Design review of a minibinder against a MarR family transcriptional regulator

The target is a transcriptional regulator of the MarR family, a group of winged-helix DNA-binding proteins.

Target sequence: MPRDEELLFADHVGRFYAGHHGFPPMAGRLLGYLLICDPPQQTIDMLGEALMASRSAITGAVKLLESYGYVARTRRAGERFDRVGLRAEALEPRNAEAALFKEQAALLREGLAILPETQTAQRAALLELLALAEFFQVRLPQLMDEWREHRAALRAEGKLPELE

The site combines the target's first helix, the start of the next helix and a loop farther along the chain. It is approached by a helical minibinder of 89 residues.

Starting binder sequence: SPSPEVLANAIEFQYADKEDYKAAGNGSVTRDELAAIAKHVFGIDPDDTDVDDDIEVIADRFLEYRRTGSKAAYDAFLAALRALQDRLQ

Modelled complex:
């Protein structure tokens, strides 16, 4: 059974994600617990017991977190149940996010191509969104390179352990 | 055993989750559903009626807290949770 401080931490994360990211409350709470739980992969029944929540609330939260790429299901050899844990890739922003802004820019260009020139307010809004998408398409990969250099320096100084 | 604050949060999160689900169908969480959430948080069989009076107090105090957001209502809610927790010991 989790300690009180572990459950309070999960509750804090839950309130943070609901307030800032529009998550359903249980999805944020589940994410918070998975950050600190032992073992790091848990069955649905283990999660329901730990969070004092119904099976349906847990399965709904898992489905949502899977759709966002935060959690993955695994199955240990000899078990009949899936276990839920954080995806390894959830610890870093993905380079695919730059690709997402590239796709968004392409959609915004399609919109501009069909808007009549007389719809000046709508054209101005799409041009601003396009400029923002193109800016992040370039700047996010550069920012991630800076992070990787900083991370390497922290590891060389002994301030950050290796993952994996 | 969980503190009253942890029990309160468990009730609040499950209530809010069910509100979101029912809002999609233009419904609201019923008193019976709230009572079932509270029993589940305490590990009590929903068909066990021995604690129904305690659960009704908890539900009343929770709903007053949600309505007002006041510290006094929150403290009364926690006190009701503590009282049932102590009785079950």

All structures and outcomes described here are computed predictions, and none has been checked by experiment.

In the starting design, the binder's first helix supplies most of the interface. Its Val6 rests against target Asp4, Leu7 and Leu8, and its Phe13 lies between the two target helices. Binder Asn9 hydrogen bonds to target Asp11 and Arg15, and binder Glu12 forms a salt bridge with that arginine. The target loop from Met52 to Ser54 meets binder Pro2, Leu7, Ala10 and Gln14, along with His40 from the second helix. Each variant is compared with the parent sequence, meaning the best design up to that point, and every replacement is in the binder.

The A16L variant ranks about the same as the parent sequence and is not kept. In the first helix, alanine and leucine both lie against target Pro25, so the larger side chain finds no new partner.

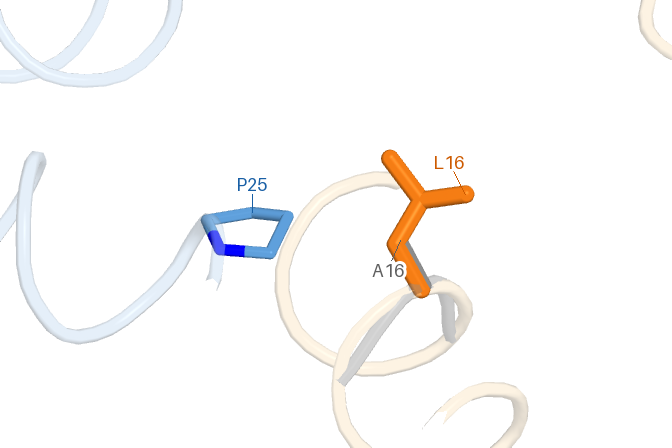
Binder replacement A16L beside target Pro25, with the old side chain in gray, the new one in orange and the target in blue. Here and below, any dashes link polar atoms that lie close in one sampled model; only those that persist from model to model count as bonds in the text.

With V6W, predicted affinity is far lower. Valine fits against target Asp4, Leu7 and Leu8, whereas the tryptophan variant cannot be placed reliably on the target. The indole ring is probably too large for this close meeting of helices.

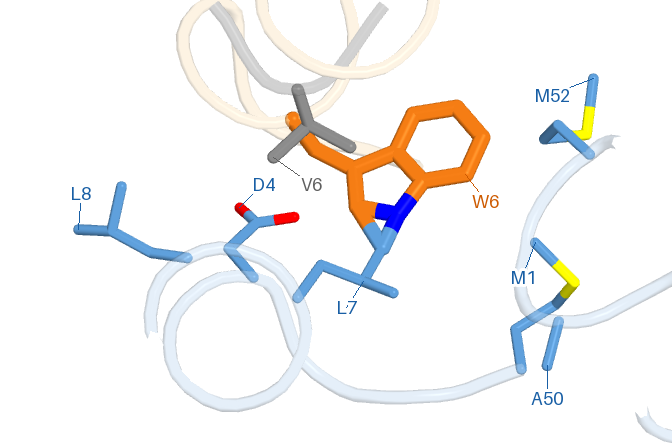
V6W with nearby target residues, including Asp4, Leu7, Leu8 and Met52.

F13K ranks far worse. The phenylalanine ring contacts target Asp11, Gly14, Arg15, Pro25 and Arg29, and with lysine no dependable complex emerges. Losing a broad nonpolar surface while bringing a positive charge near the arginines is a plausible cause.

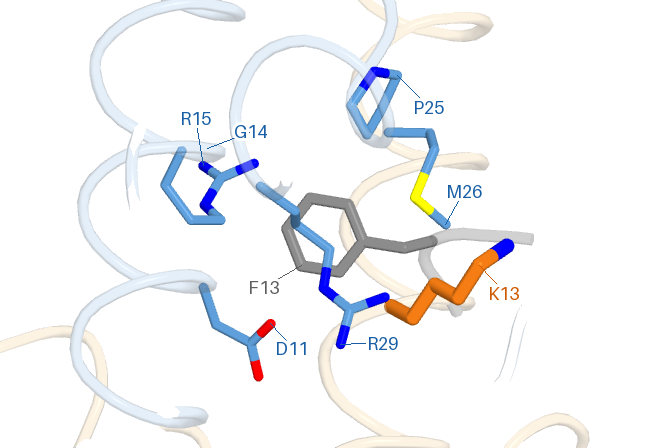
F13K among target Asp11, Gly14, Arg15, Pro25, Met26 and Arg29.

The replacement A10G gives much lower predicted affinity. Alanine touches target Met52 from the middle of the first helix, and the glycine variant has no well-defined binding mode. Glycine removes the methyl group and tends to loosen helices, either of which could matter.

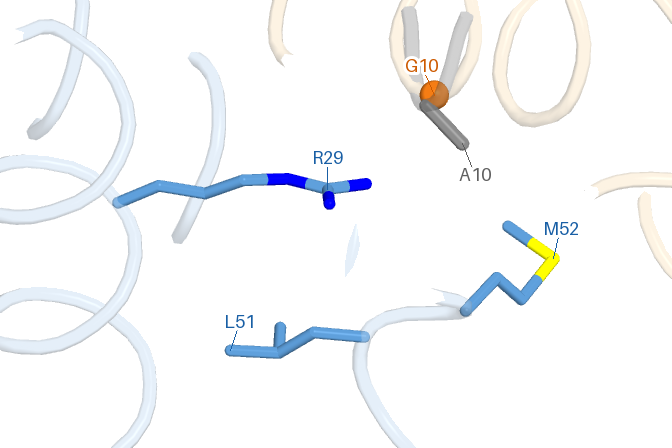
A10G near target Arg29, Leu51 and Met52.

F13Y ranks worse than the parent sequence. Tyrosine retains most of the ring's contacts, reaches target Met26 and hydrogen bonds to the backbone of target Asp11 and Arg15, but no longer packs against Arg15. The new bonds may not repay the cost of taking a hydroxyl out of water.

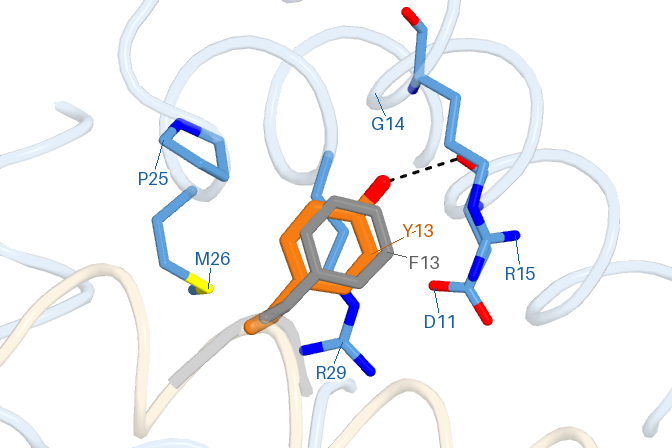
F13Y surrounded by target Asp11, Gly14, Arg15, Pro25, Met26 and Arg29.

Predicted affinity is far lower for F13N. The binder's position becomes uncertain, leaving no contacts to compare with those of phenylalanine. Short, polar asparagine presumably cannot fill the space between target Gly14 and Pro25.

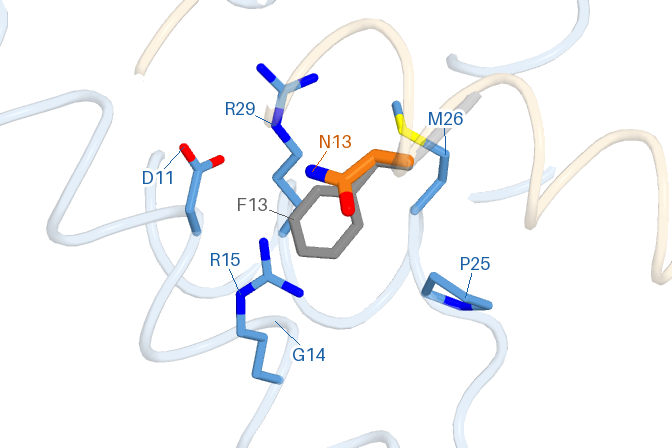
F13N, laid onto the parent sequence's pose, with target Asp11, Gly14, Arg15, Pro25, Met26 and Arg29.

A variant combining A10V and A16Y ranks far worse. The original alanines touch target Met52 and Pro25, respectively, and the new sequence yields no trustworthy arrangement. Since position 16 accepts leucine, crowding by the branched valine is a reasonable suspicion, but the tyrosine cannot be excluded.

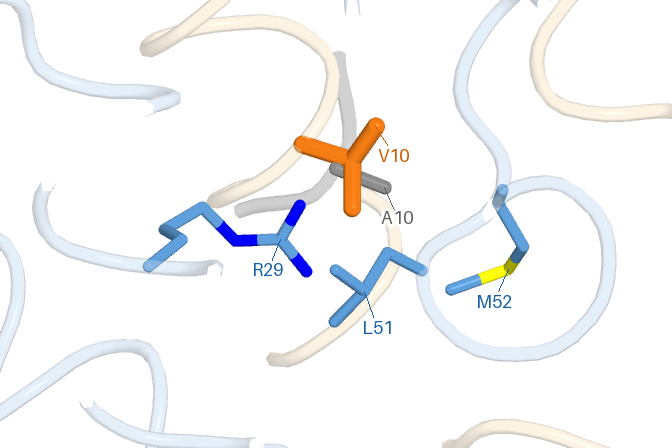
A10V beside target Arg29, Leu51 and Met52.

Together, S3H and F13R lower predicted affinity sharply. They remove the serine hydroxyl that bonds to target Asp4 and the ring seated between the target helices, and the complex is no longer modelled with confidence. Repulsion from target Arg15 and Arg29 would fit the lysine result, although neither replacement is tested alone.

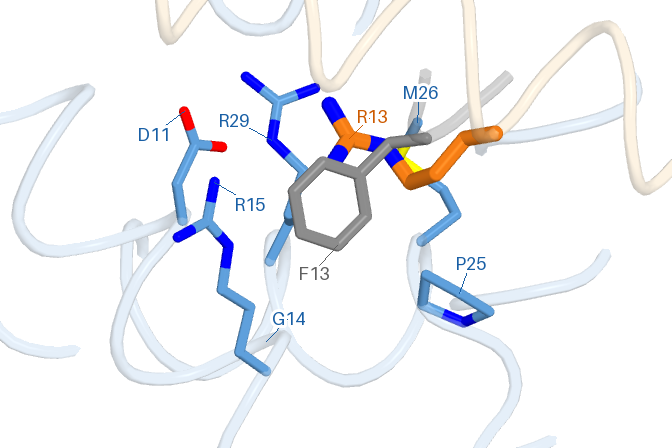
F13R with target Asp11, Gly14, Arg15, Pro25, Met26 and Arg29.

The variant carrying H40R and A83R ranks better and becomes the parent sequence. Binder Arg40 lies against target Ala53 and Ser54 as histidine does, but lacks its hydrogen bond to the Ala53 backbone. Binder Ala10 also loses its packing against target Met52, and binder Gln14 its bond to target Ser54. Position 83, in the fourth helix, has no stable target contact before or after. These contacts do not explain the gain, and neither replacement can take sole credit.

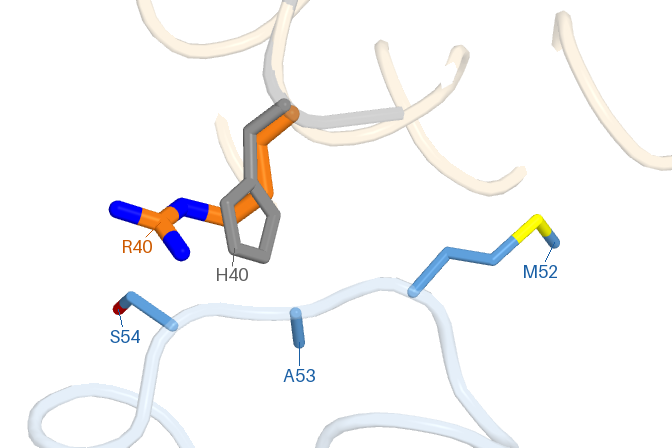
H40R beside target Met52, Ala53 and Ser54.

Pairing E5H with R40A makes predicted affinity much lower. Binder Glu5 rests on target Leu8 and binder Arg40 on target Ala53 and Ser54, while neither new residue holds a contact. Binder Ala16 also leaves target Pro25, though Ala10 regains target Met52. Reduced support at separate parts of the site may be responsible, with each replacement's share unknown.

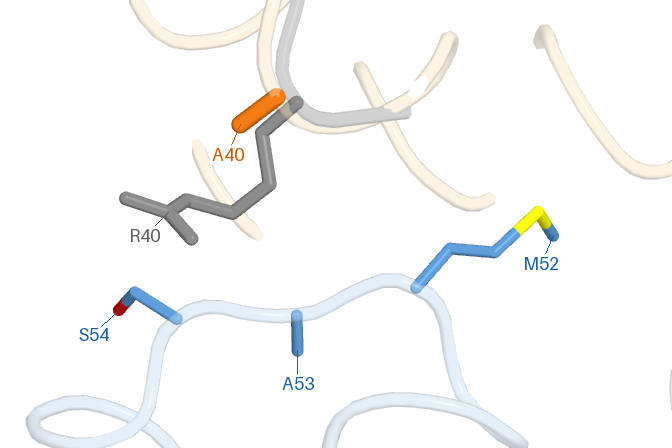
R40A beside target Met52, Ala53 and Ser54.

V57A leaves the ranking essentially unchanged and is not carried forward. Neither valine nor alanine engages the target from this position in the third helix.

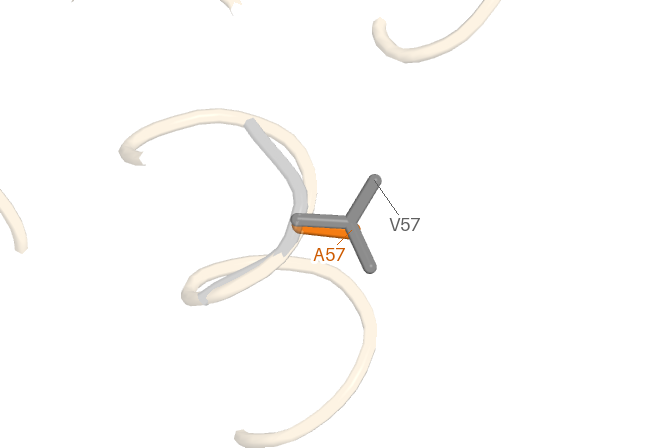
V57A, with no target residue close enough to draw.

Predicted affinity is about level with the parent sequence for D45A, so aspartate stays. This binder loop position has no lasting target contact in either form, and its charge appears to matter little.

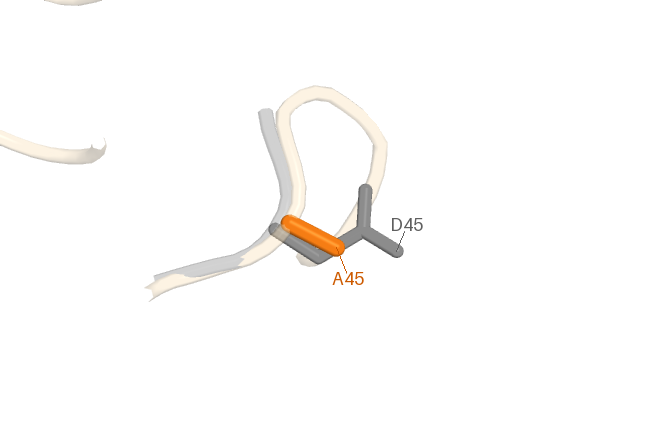
D45A, with no target residue within drawing range.

The A10E variant ranks far worse. In the parent sequence, alanine only grazes target Arg29, Leu51 and Met52, and with glutamate the binder finds no convincing placement. Despite the nearby positive charge, there is probably too little room for a long side chain that needs hydration. A light contact need not mean free space.

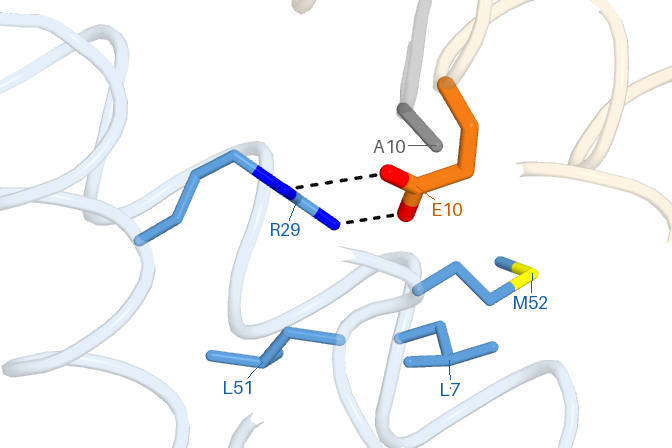
A10E among target Leu7, Arg29, Leu51 and Met52.

With D20Y, predicted affinity is higher, and the replacement joins the parent sequence. Aspartate, late in the first helix, scarcely reaches target Pro24 and Pro25. Tyrosine packs against both, and neighboring binder Tyr21 now meets Pro24 as well. Aromatic faces pair well with proline rings, which likely accounts for the improvement.

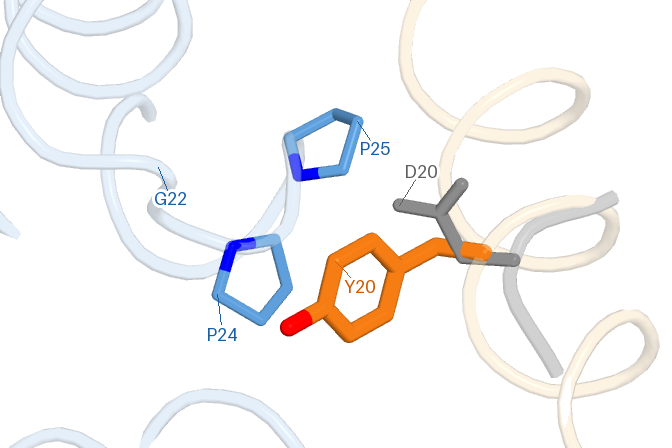
D20Y near target Gly22, Pro24 and Pro25.

S3A combined with F13I ranks worse. Binder Ala3 keeps the backbone hydrogen bond to target Asp4 but loses the one made by serine's side chain. Isoleucine retains target Asp11, Pro25 and Arg29 and adds Met26, while giving up Gly14 and Arg15. Elsewhere, binder Leu7 gains target Met52 and binder Glu5 loses target Leu8. A branched side chain may cover this surface less well than a flat ring, though its effect is not isolated.

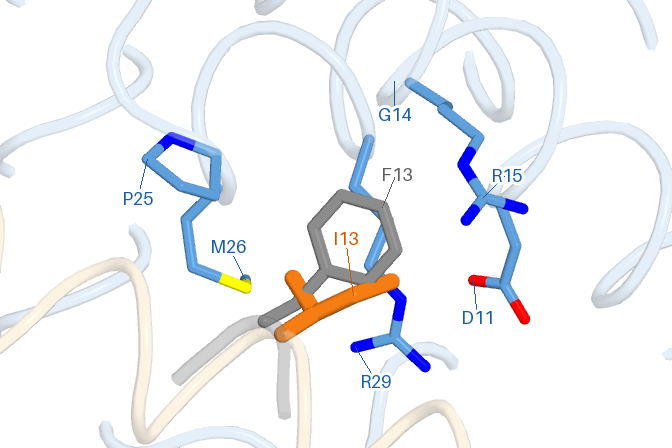
F13I among target Asp11, Gly14, Arg15, Pro25, Met26 and Arg29.

S3F makes no appreciable difference to predicted affinity and is not adopted. The backbone bond to target Asp4 survives, and ring packing on that residue takes the place of the hydroxyl bond. Binder Leu7 and Glu5 shift contacts as in the preceding variant. Serine's side chain thus seems dispensable, pointing to F13I as the likelier cause of that variant's decline.

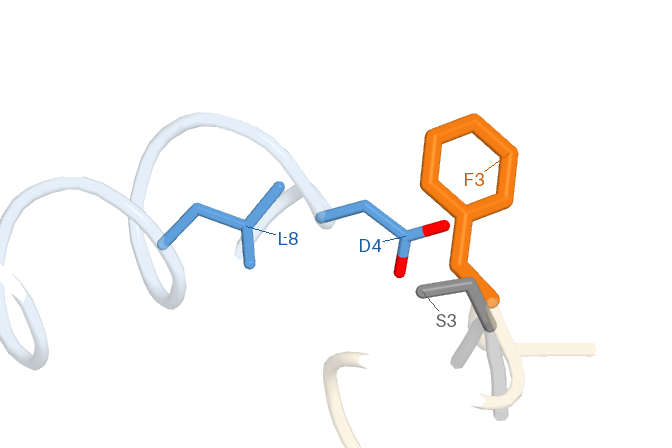
S3F next to target Asp4 and Leu8.

P2R ranks better and is kept. Proline, near the binder's amino terminus, only brushes target Asp4 and Met52. Arginine forms a salt bridge with target Asp4, hydrogen bonds to the backbone of the target's own Pro2 and lies against target Leu7. Binder Val41 also gains target Met52, while binder Ser3 loses its side-chain bond to Asp4. A long, positively charged side chain appears well suited to an acidic residue beside a nonpolar patch.

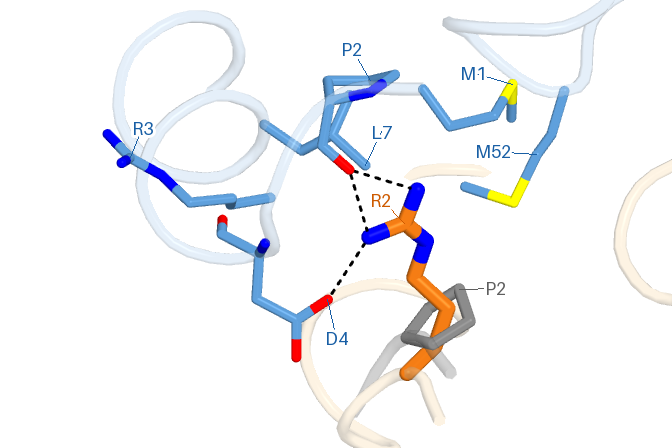
Binder P2R with target Met1, Pro2, Arg3, Asp4, Leu7 and Met52.

The best design overall carries P2R, D20Y, H40R and A83R. It ranks far better than the starting design, and its interface is predicted with confidence.

Final binder sequence: SRSPEVLANAIEFQYADKEYYKAAGNGSVTRDELAAIAKRVFGIDPDDTDVDDDIEVIADRFLEYRRTGSKAAYDAFLAALRRLQDRLQ

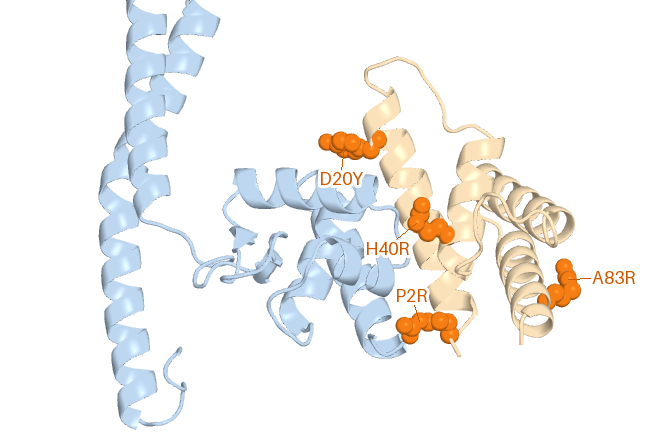
The final complex, with the target in pale blue, the binder in pale orange and side chains that differ from the start as orange spheres.

The predictions favor a binder helix with a closely fitted center: compact, nonpolar valine at position 6, alanine at 10 and phenylalanine at 13. Around them, binder Asn9 and Glu12 pair with target Asp11 and Arg15, while binder Gln14 and Asp17 bond to the target backbone, although these positions are never varied. At the edges, predicted affinity is higher with arginine at position 2 facing target Asp4 and tyrosine at 20 covering target Pro24 and Pro25. Arginine at 40, against the target's Met52 to Ser54 loop, is also favored, but only on the evidence of paired replacements.

The single replacements at binder positions 3, 16, 45 and 57 change little. What the predictions discourage is a bulky ring at 6, glycine or glutamate at 10 (and possibly valine), and exchanging the plain aromatic ring at 13 for a charged, polar or probably even a branched nonpolar side chain.